# Editing a helical minibinder against a halobacterial TrmB domain protein

The target is a Halobacteria protein containing a TrmB transcription regulator N-terminal domain; the sequence used may be just one domain of it.

Target sequence: MTGEADNRAREEAIEQLTELGLGLYAARTFVGLTVLSRGTAVEVSRTTDVPRTRVYDAVEELSEAGLVAIEESTPKRFTPVGGDEAADLLLERYESRVETLRAALSTVEGEHDRS

The binder is a 65-residue minibinder with two helices.

Starting design: MSIESLKILIDFAESLLRSVRKLRRKAKARGGNEKIIRRLKTLIRKLREILRELYERLREAKKAQ

Backbone model:
């Protein structure tokens, strides 16, 4: 059942991306763009469950995370980064949060130790 | 650091730890990228160290009232 296996793989990818912090529409849009290799908002909406009116918001979220490039053609076209690169970029956001926590603790320790 | 501030950091760190542990479990179940799994493991260790320190500070702050 090739269609069933492909759908399962897409759902697993979408789930992984949402677990890494993407909104659901952003994750669906990214996976759809990966299938298309490069696409317009209309092509994304036809390939995914993302309504056409919501694709631009999803792309903006992806662009802010560095996961897509936007071509300013007419119509606009969106090119995703590779899937491994996407996971890497999203994981960097978690690493940054941990470093922020460490910095806060180091400031408290420094004040304590320097007295 | 105030008791209030410590509680906020603890809540944030615990929430982040729960998220990272879930990510690692899912990545391992998928047979995912070894580099990603190793990075998640490192984050878990760092968060556990941070939480240990935060709870120690909270206990000390409560003694000082």
């Amino acid at each position: 059942m090739t269609g069933e296996a492909d759908n399962r793989a897409r759902e697993e990818a979408i789930e992984q991306l949402t677990e890494l912090g993407l909104g659901l529409y952003a994750a669906r849009t990214f996976v759809g763009l990966t299938v298309l290799s490069r696409g317009t908002a209309v092509e994304v909406s036809r390939t995914t469950d993302v309504p056409r009116t919501r694709v631009y918001d999803a792309v903006e979220e992806l662009s802010e995370a560095g996961l897509v490039a936007i071509e300013e053609s007419t119509p606009k076209r969106f090119t995703p980064v590779g899937g491994d690169e996407a996971a890497d970029l999203l994981l960097e956001r978690y690493e940054s949060r941990v470093e922020t926590l460490r910095a806060a603790l180091s400031t408290v320790e420094g004040e304590h130790d320097r007295s | 650091m105030s008791i209030e501030s410590l509680k906020i950091l603890i809540d944030f760190a615990e929430s982040l730890l729960r998220s990272v542990r879930k990510l690692r479990r899912k990545a391992k179940a998928r047979g995912g990228n070894e580099k990603i799994i190793r990075r998640l493991k490192t984050l878990i260790r760092k968060l556990r160290e941070i939480l240990r320190e935060l709870y120690e500070r909270l206990r000390e702050a409560k003694k000082a009232q």

The site is helical. One target helix presents L91, Y94, V98, L101 and L105, flanked by charged residues including D88, E95, R97 and E109. Another contributes Q16, E19 and L20.

All structures here are computed, and every effect on binding comes from calculation rather than experiment. Each variant is compared with the parent sequence, the best design so far. Edits are always to the binder.

## L9G, L16V, L47M, I50M

Combining L9G, L16V, L47M and I50M is predicted to bind far more weakly. V16 keeps target Y94 but loses R97, M50 loses target L105, and M47 still meets target V98. Thinner packing may contribute, as may glycine destabilizing the first helix. The parent sequence stays.

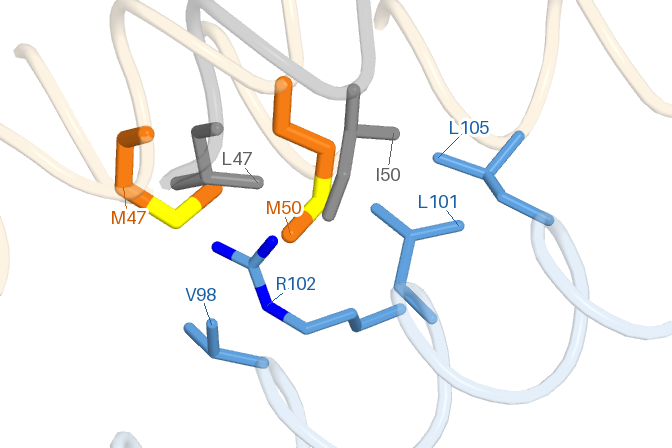
I50M and L47M beside target V98, L101, R102 and L105, with old side chains gray, new ones orange and target residues blue. Only one of the repeated predictions is pictured each time, with dashes for its possible hydrogen bonds; the discussion ignores those that don't recur across predictions.

## M1R, L9H, L16I, R39L

With M1R, L9H, L16I and R39L, predicted binding is sharply reduced. No reliable complex emerges, so the new contacts are unknown. Leucine cannot reproduce the salt bridges from R39 to target D88 and E95, one possible cause. The edits are dropped.

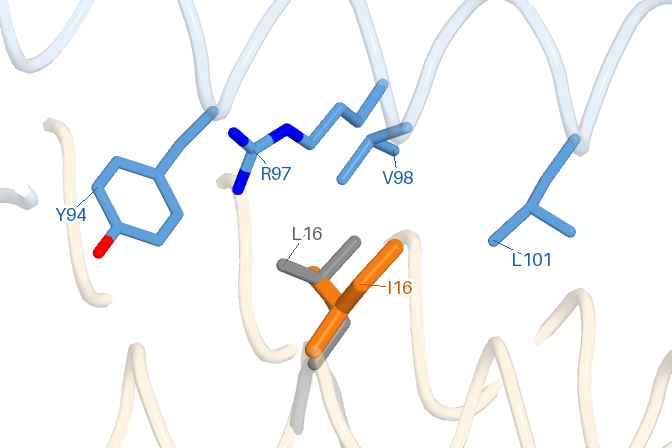
L16I, overlaid on the parent's pose, near target Y94, R97, V98 and L101.

## R30Q, L47F

The R30Q and L47F pair underperforms in silico. Q30 hydrogen-bonds to target Q16 but gives up arginine's salt bridge with target E19. F47 reaches target Y94 and L101 as well as V98, while binder L43 loses that valine, suggesting that the ring crowds its neighbor. Neither edit is kept.

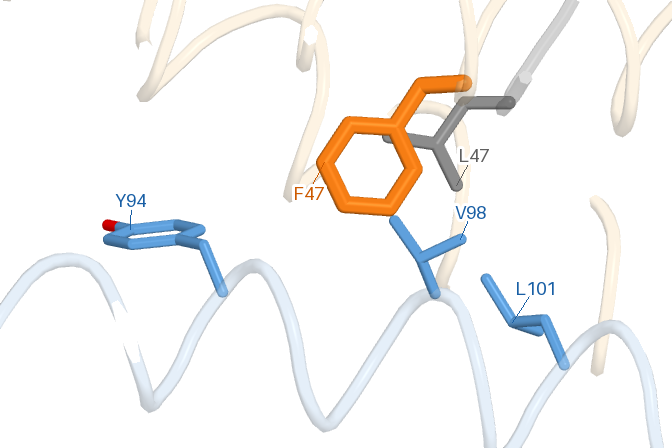
L47F with target Y94, V98 and L101.

## A13S, A27F

The variant carrying A13S and A27F is predicted to bind more tightly. Position 13 only grazes target L101, before and after. A27 had no stable contact, whereas F27, late in the first helix, packs against target Q16 and L20. Covering that nonpolar surface plausibly explains the gain, although binder K26 loses its salt bridge to target E15. Both edits enter the parent sequence.

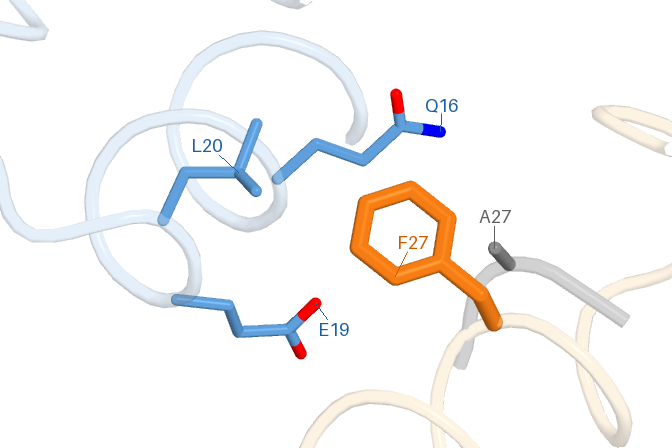
A27F beside target Q16, E19 and L20.

## S19E, L23P, I36V, E53R

Predicted binding is improved by S19E, L23P, I36V and E53R together. Binder position 19, previously without steady contact, now forms a salt bridge with target R97. On the second helix, R53 replaces a like-charge clash with target E109 by a salt bridge and still packs on L105. V36 keeps target L91.

P23 retains target E19 but loses L20 and Y94, and proline usually strains a helix. Better charge matching may outweigh that cost, though no edit is isolated. All four are carried forward.

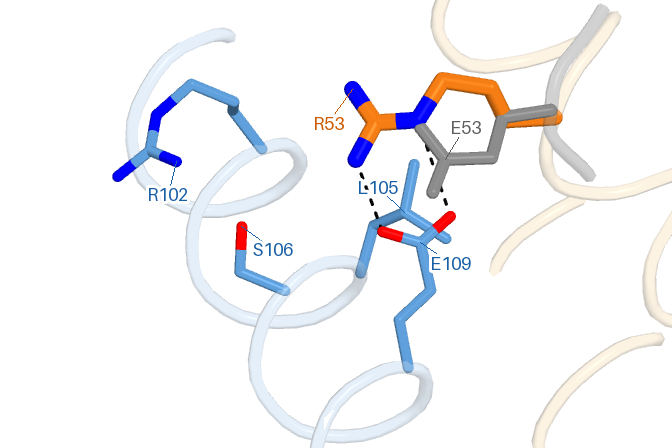
E53R among target R102, L105, S106 and E109.

## F27A, N33P, V36I, R57A

The set F27A, N33P, V36I and R57A is computed to be unfavorable. A27 loses target Q16 and L20, and A57 loses the salt bridge to target E109. I36 adds contact with target L20, apparently too little to compensate, while loop position 33 had little contact to lose. The parent sequence is retained.

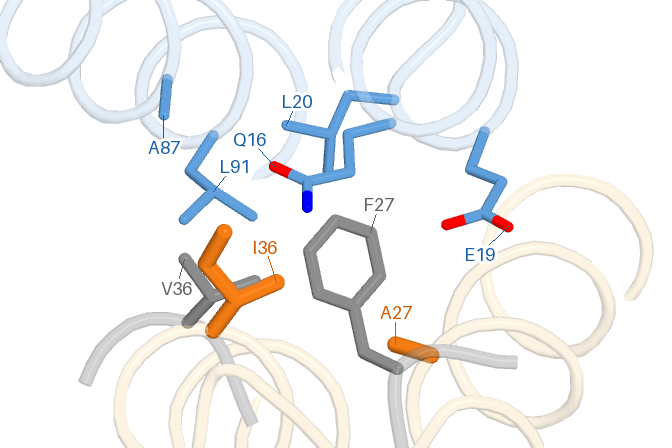
V36I and F27A with target Q16, E19, L20, A87 and L91.

## N33T, L43S, L47F, R57Y

Introducing N33T, L43S, L47F and R57Y greatly reduces predicted binding. The complex cannot be modelled confidently. L43 had packed on target Y94, E95 and V98, a surface serine is probably too small and polar to cover, and tyrosine lacks R57's charge for target E109. Nothing carries forward.

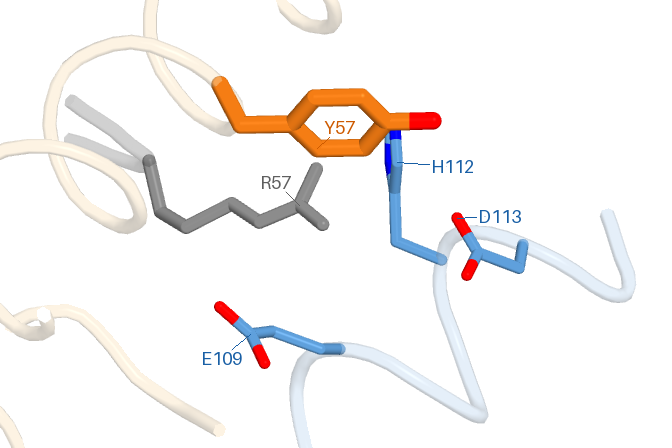
R57Y, superimposed on the parent's pose, near target E109, H112 and D113.

## R30T, L54Y

With R30T and L54Y, the binder is predicted to bind more weakly. Y54 keeps target L105 and adds hydrogen bonds to the backbone of L101 and L105, but binder I50 loses target L101. T30 appears too short to replace arginine's contacts with target Q16 and E19. Both edits are discarded.

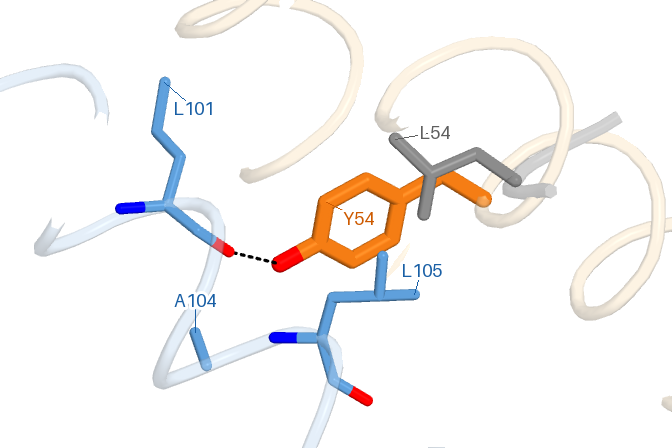
L54Y against target L101, A104 and L105.

## M1S, S5E, N33P, R45D

After M1S, S5E, N33P and R45D, predicted binding is essentially unchanged. S1 only brushes target V108, where methionine packed, and E5 sits near the like-charged target E111. P33 skims target Q16, and position 45 has no steady contact either way. These positions seem peripheral. The parent sequence stands.

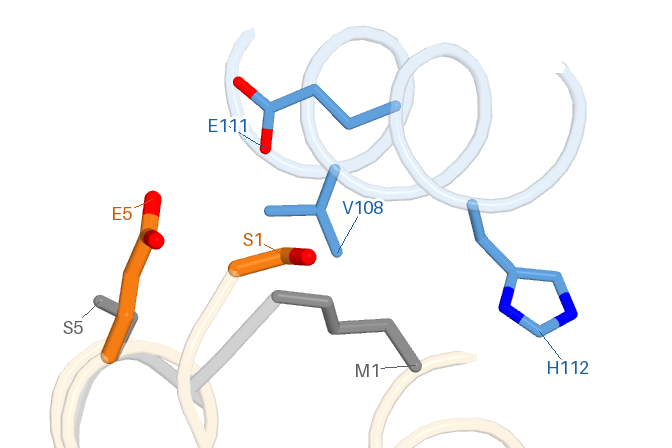
M1S and S5E near target V108, E111 and H112.

## R39N, L43F

R39N with L43F underperforms by a wide margin in silico. N39 still packs on target L91 but loses the salt bridges to D88 and E95. F43 gains target L91 and loses V98, as does binder L16 in the latter case. Lost charge pairing and displaced central packing could both matter. The pair is rejected.

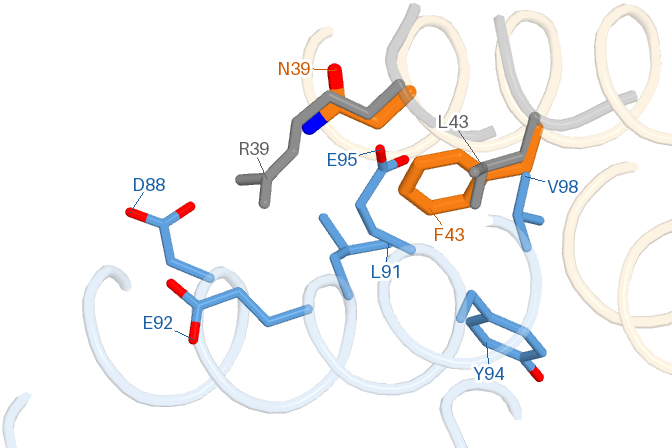
L43F and R39N facing target D88, L91, E92, Y94, E95 and V98.

## S13Y, E19L

The edits S13Y and E19L are computed to be strongly unfavorable. No dependable pose results. Leucine cannot pair with target R97 as binder E19 did, and tyrosine may be too bulky where S13 lay near target L101. Neither is adopted.

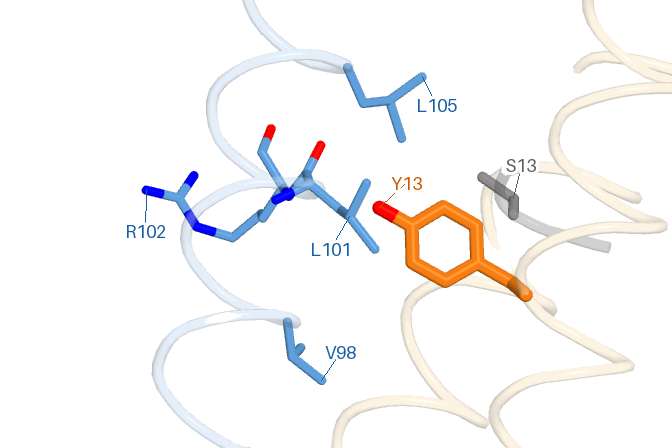
S13Y near target V98, L101, R102 and L105.

## E19S, V36K, L43Y, K46W

Together, E19S, V36K, L43Y and K46W are predicted to bind much more weakly. The binder's placement becomes uncertain. The edits remove the charge partner of target R97, put a charge where V36 met target L91, and add large rings at positions that packed on target V98. Any of these could contribute, and all are dropped.

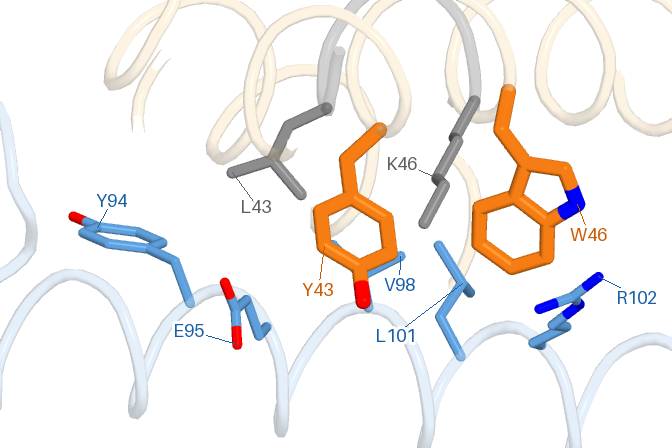
L43Y and K46W with target Y94, E95, V98, L101 and R102.

## E19T, F27Y

Predicted binding is reduced with E19T and F27Y. Y27 preserves the packing on target Q16 and L20, adding contact with target E19 and a hydrogen bond to the Q16 backbone. T19 touches target Y94 but has no salt bridge to R97, which seems the likelier cost. The parent sequence remains.

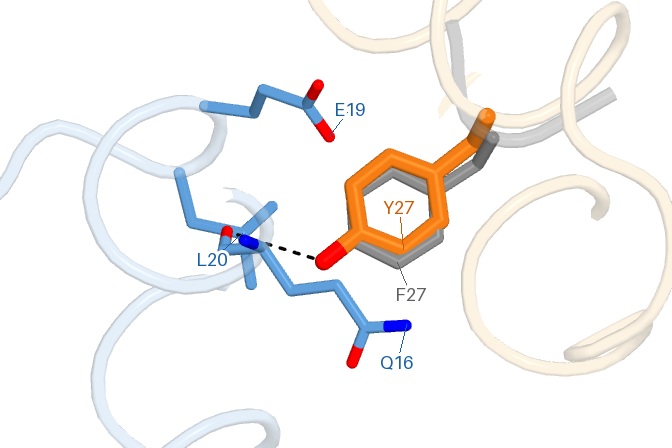
F27Y beside target Q16, E19 and L20.

## M1G, F27Y, R39N, L43K

A variant with M1G, F27Y, R39N and L43K falls far below the parent sequence in silico. It yields no trustworthy complex. N39 again lacks a charge for target D88 and E95, and K43 may be poorly suited to the nonpolar patch at target Y94 and V98. These edits are set aside.

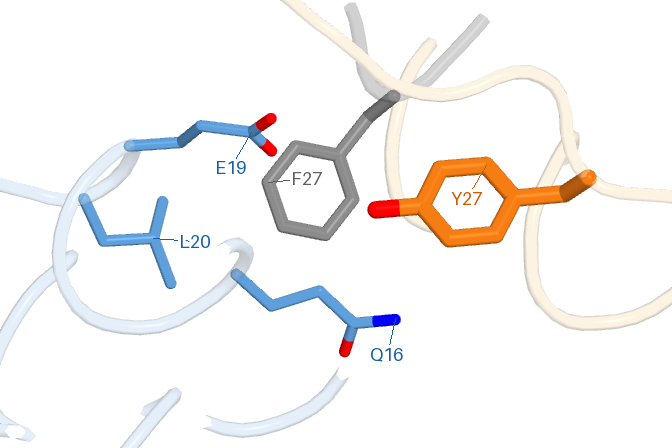
F27Y, placed on the parent's pose, near target Q16, E19 and L20.

## M1S, F12D, F27M, R30A

The combination of M1S, F12D, F27M and R30A is predicted to bind more weakly. M27 keeps target Q16 and L20, D12 grazes target L101 as F12 did, and S1 loses target V108. A30 gives up target Q16 and E19, a plausible cost even though binder K26 now bridges to that glutamate. None is kept.

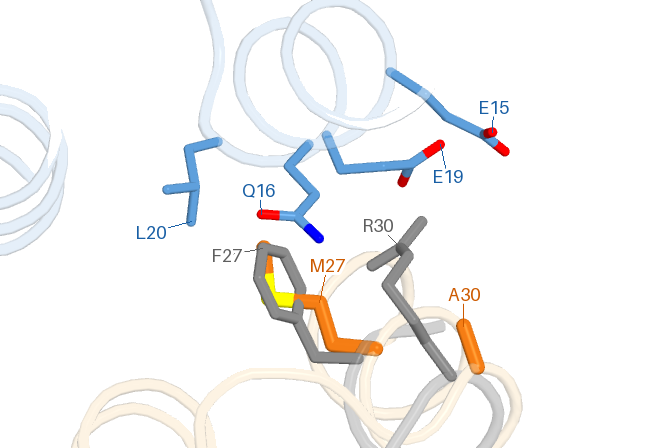
F27M and R30A with target E15, Q16, E19 and L20.

## L9I, F27H, R39K, L47Y

L9I, F27H, R39K and L47Y prove highly unfavorable in the computation. Without a credible pose, the cause is unclear. K39 preserves the charge facing target D88 and E95, but H27 is more polar than the ring that covered target L20, and Y47 may crowd target V98. The parent sequence holds.

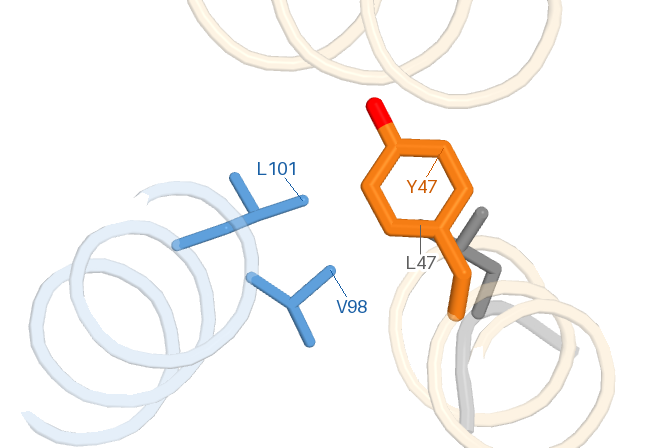
L47Y near target V98 and L101.

## M1L, N33L

With M1L and N33L, predicted binding is greatly reduced. No convincing complex forms. M1 had packed on target V108 and N33 only skimmed target Q16. Both positions tolerated other edits earlier, so the contacts do not explain this result. The edits are dropped.

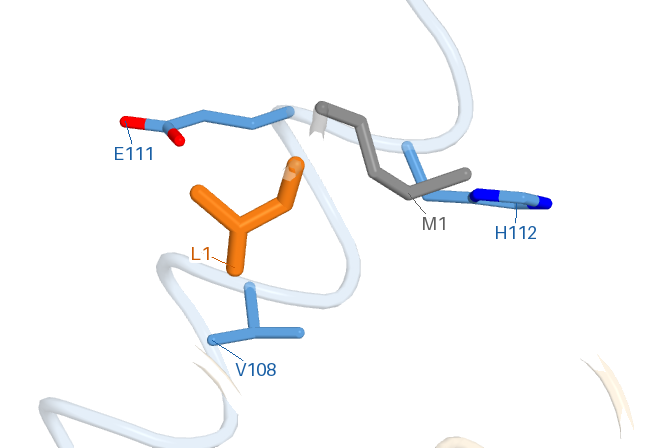
M1L near target V108, E111 and H112.

## The resulting design

The best design carries A13S, S19E, L23P, A27F, I36V and E53R. It far outperforms the starting design in silico, and its interface is predicted with confidence.

Final sequence: MSIESLKILIDFSESLLREVRKPRRKFKARGGNEKVIRRLKTLIRKLREILRRLYERLREAKKAQ

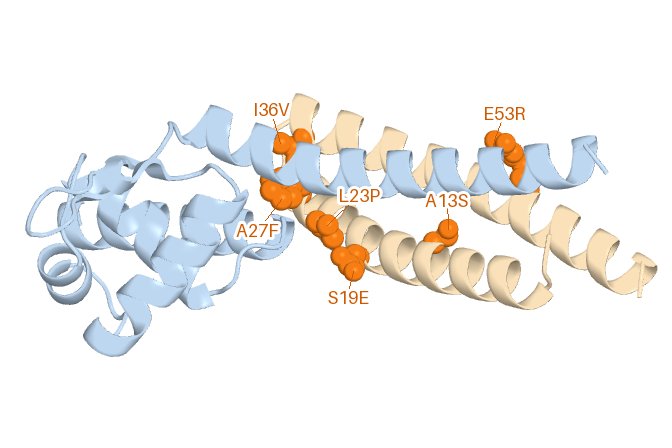
The whole final complex, with the target pale blue, the binder pale orange and side chains that differ from the start as orange spheres.

## What this target wants

The predictions favor aliphatic side chains along the target's nonpolar stripe: binder V36 and L40 on target L91, binder L16, L43 and L47 around target Y94 and V98, and binder I50 and L54 toward target L101 and L105. Binder F27 extends the packing to target Q16 and L20.

Around this core, they favor complementary charges: glutamate at binder position 19 for target R97, and arginine at 30 for target E19, at 39 for target D88 and E95, and at 53 and 57 for target E109.

They argue against removing those charges, or placing aromatic or polar residues at binder positions 43 and 47. Extra contacts or hydrogen bonds do not guarantee better predicted binding. Because every variant combines edits, these preferences remain inferences from groups of changes.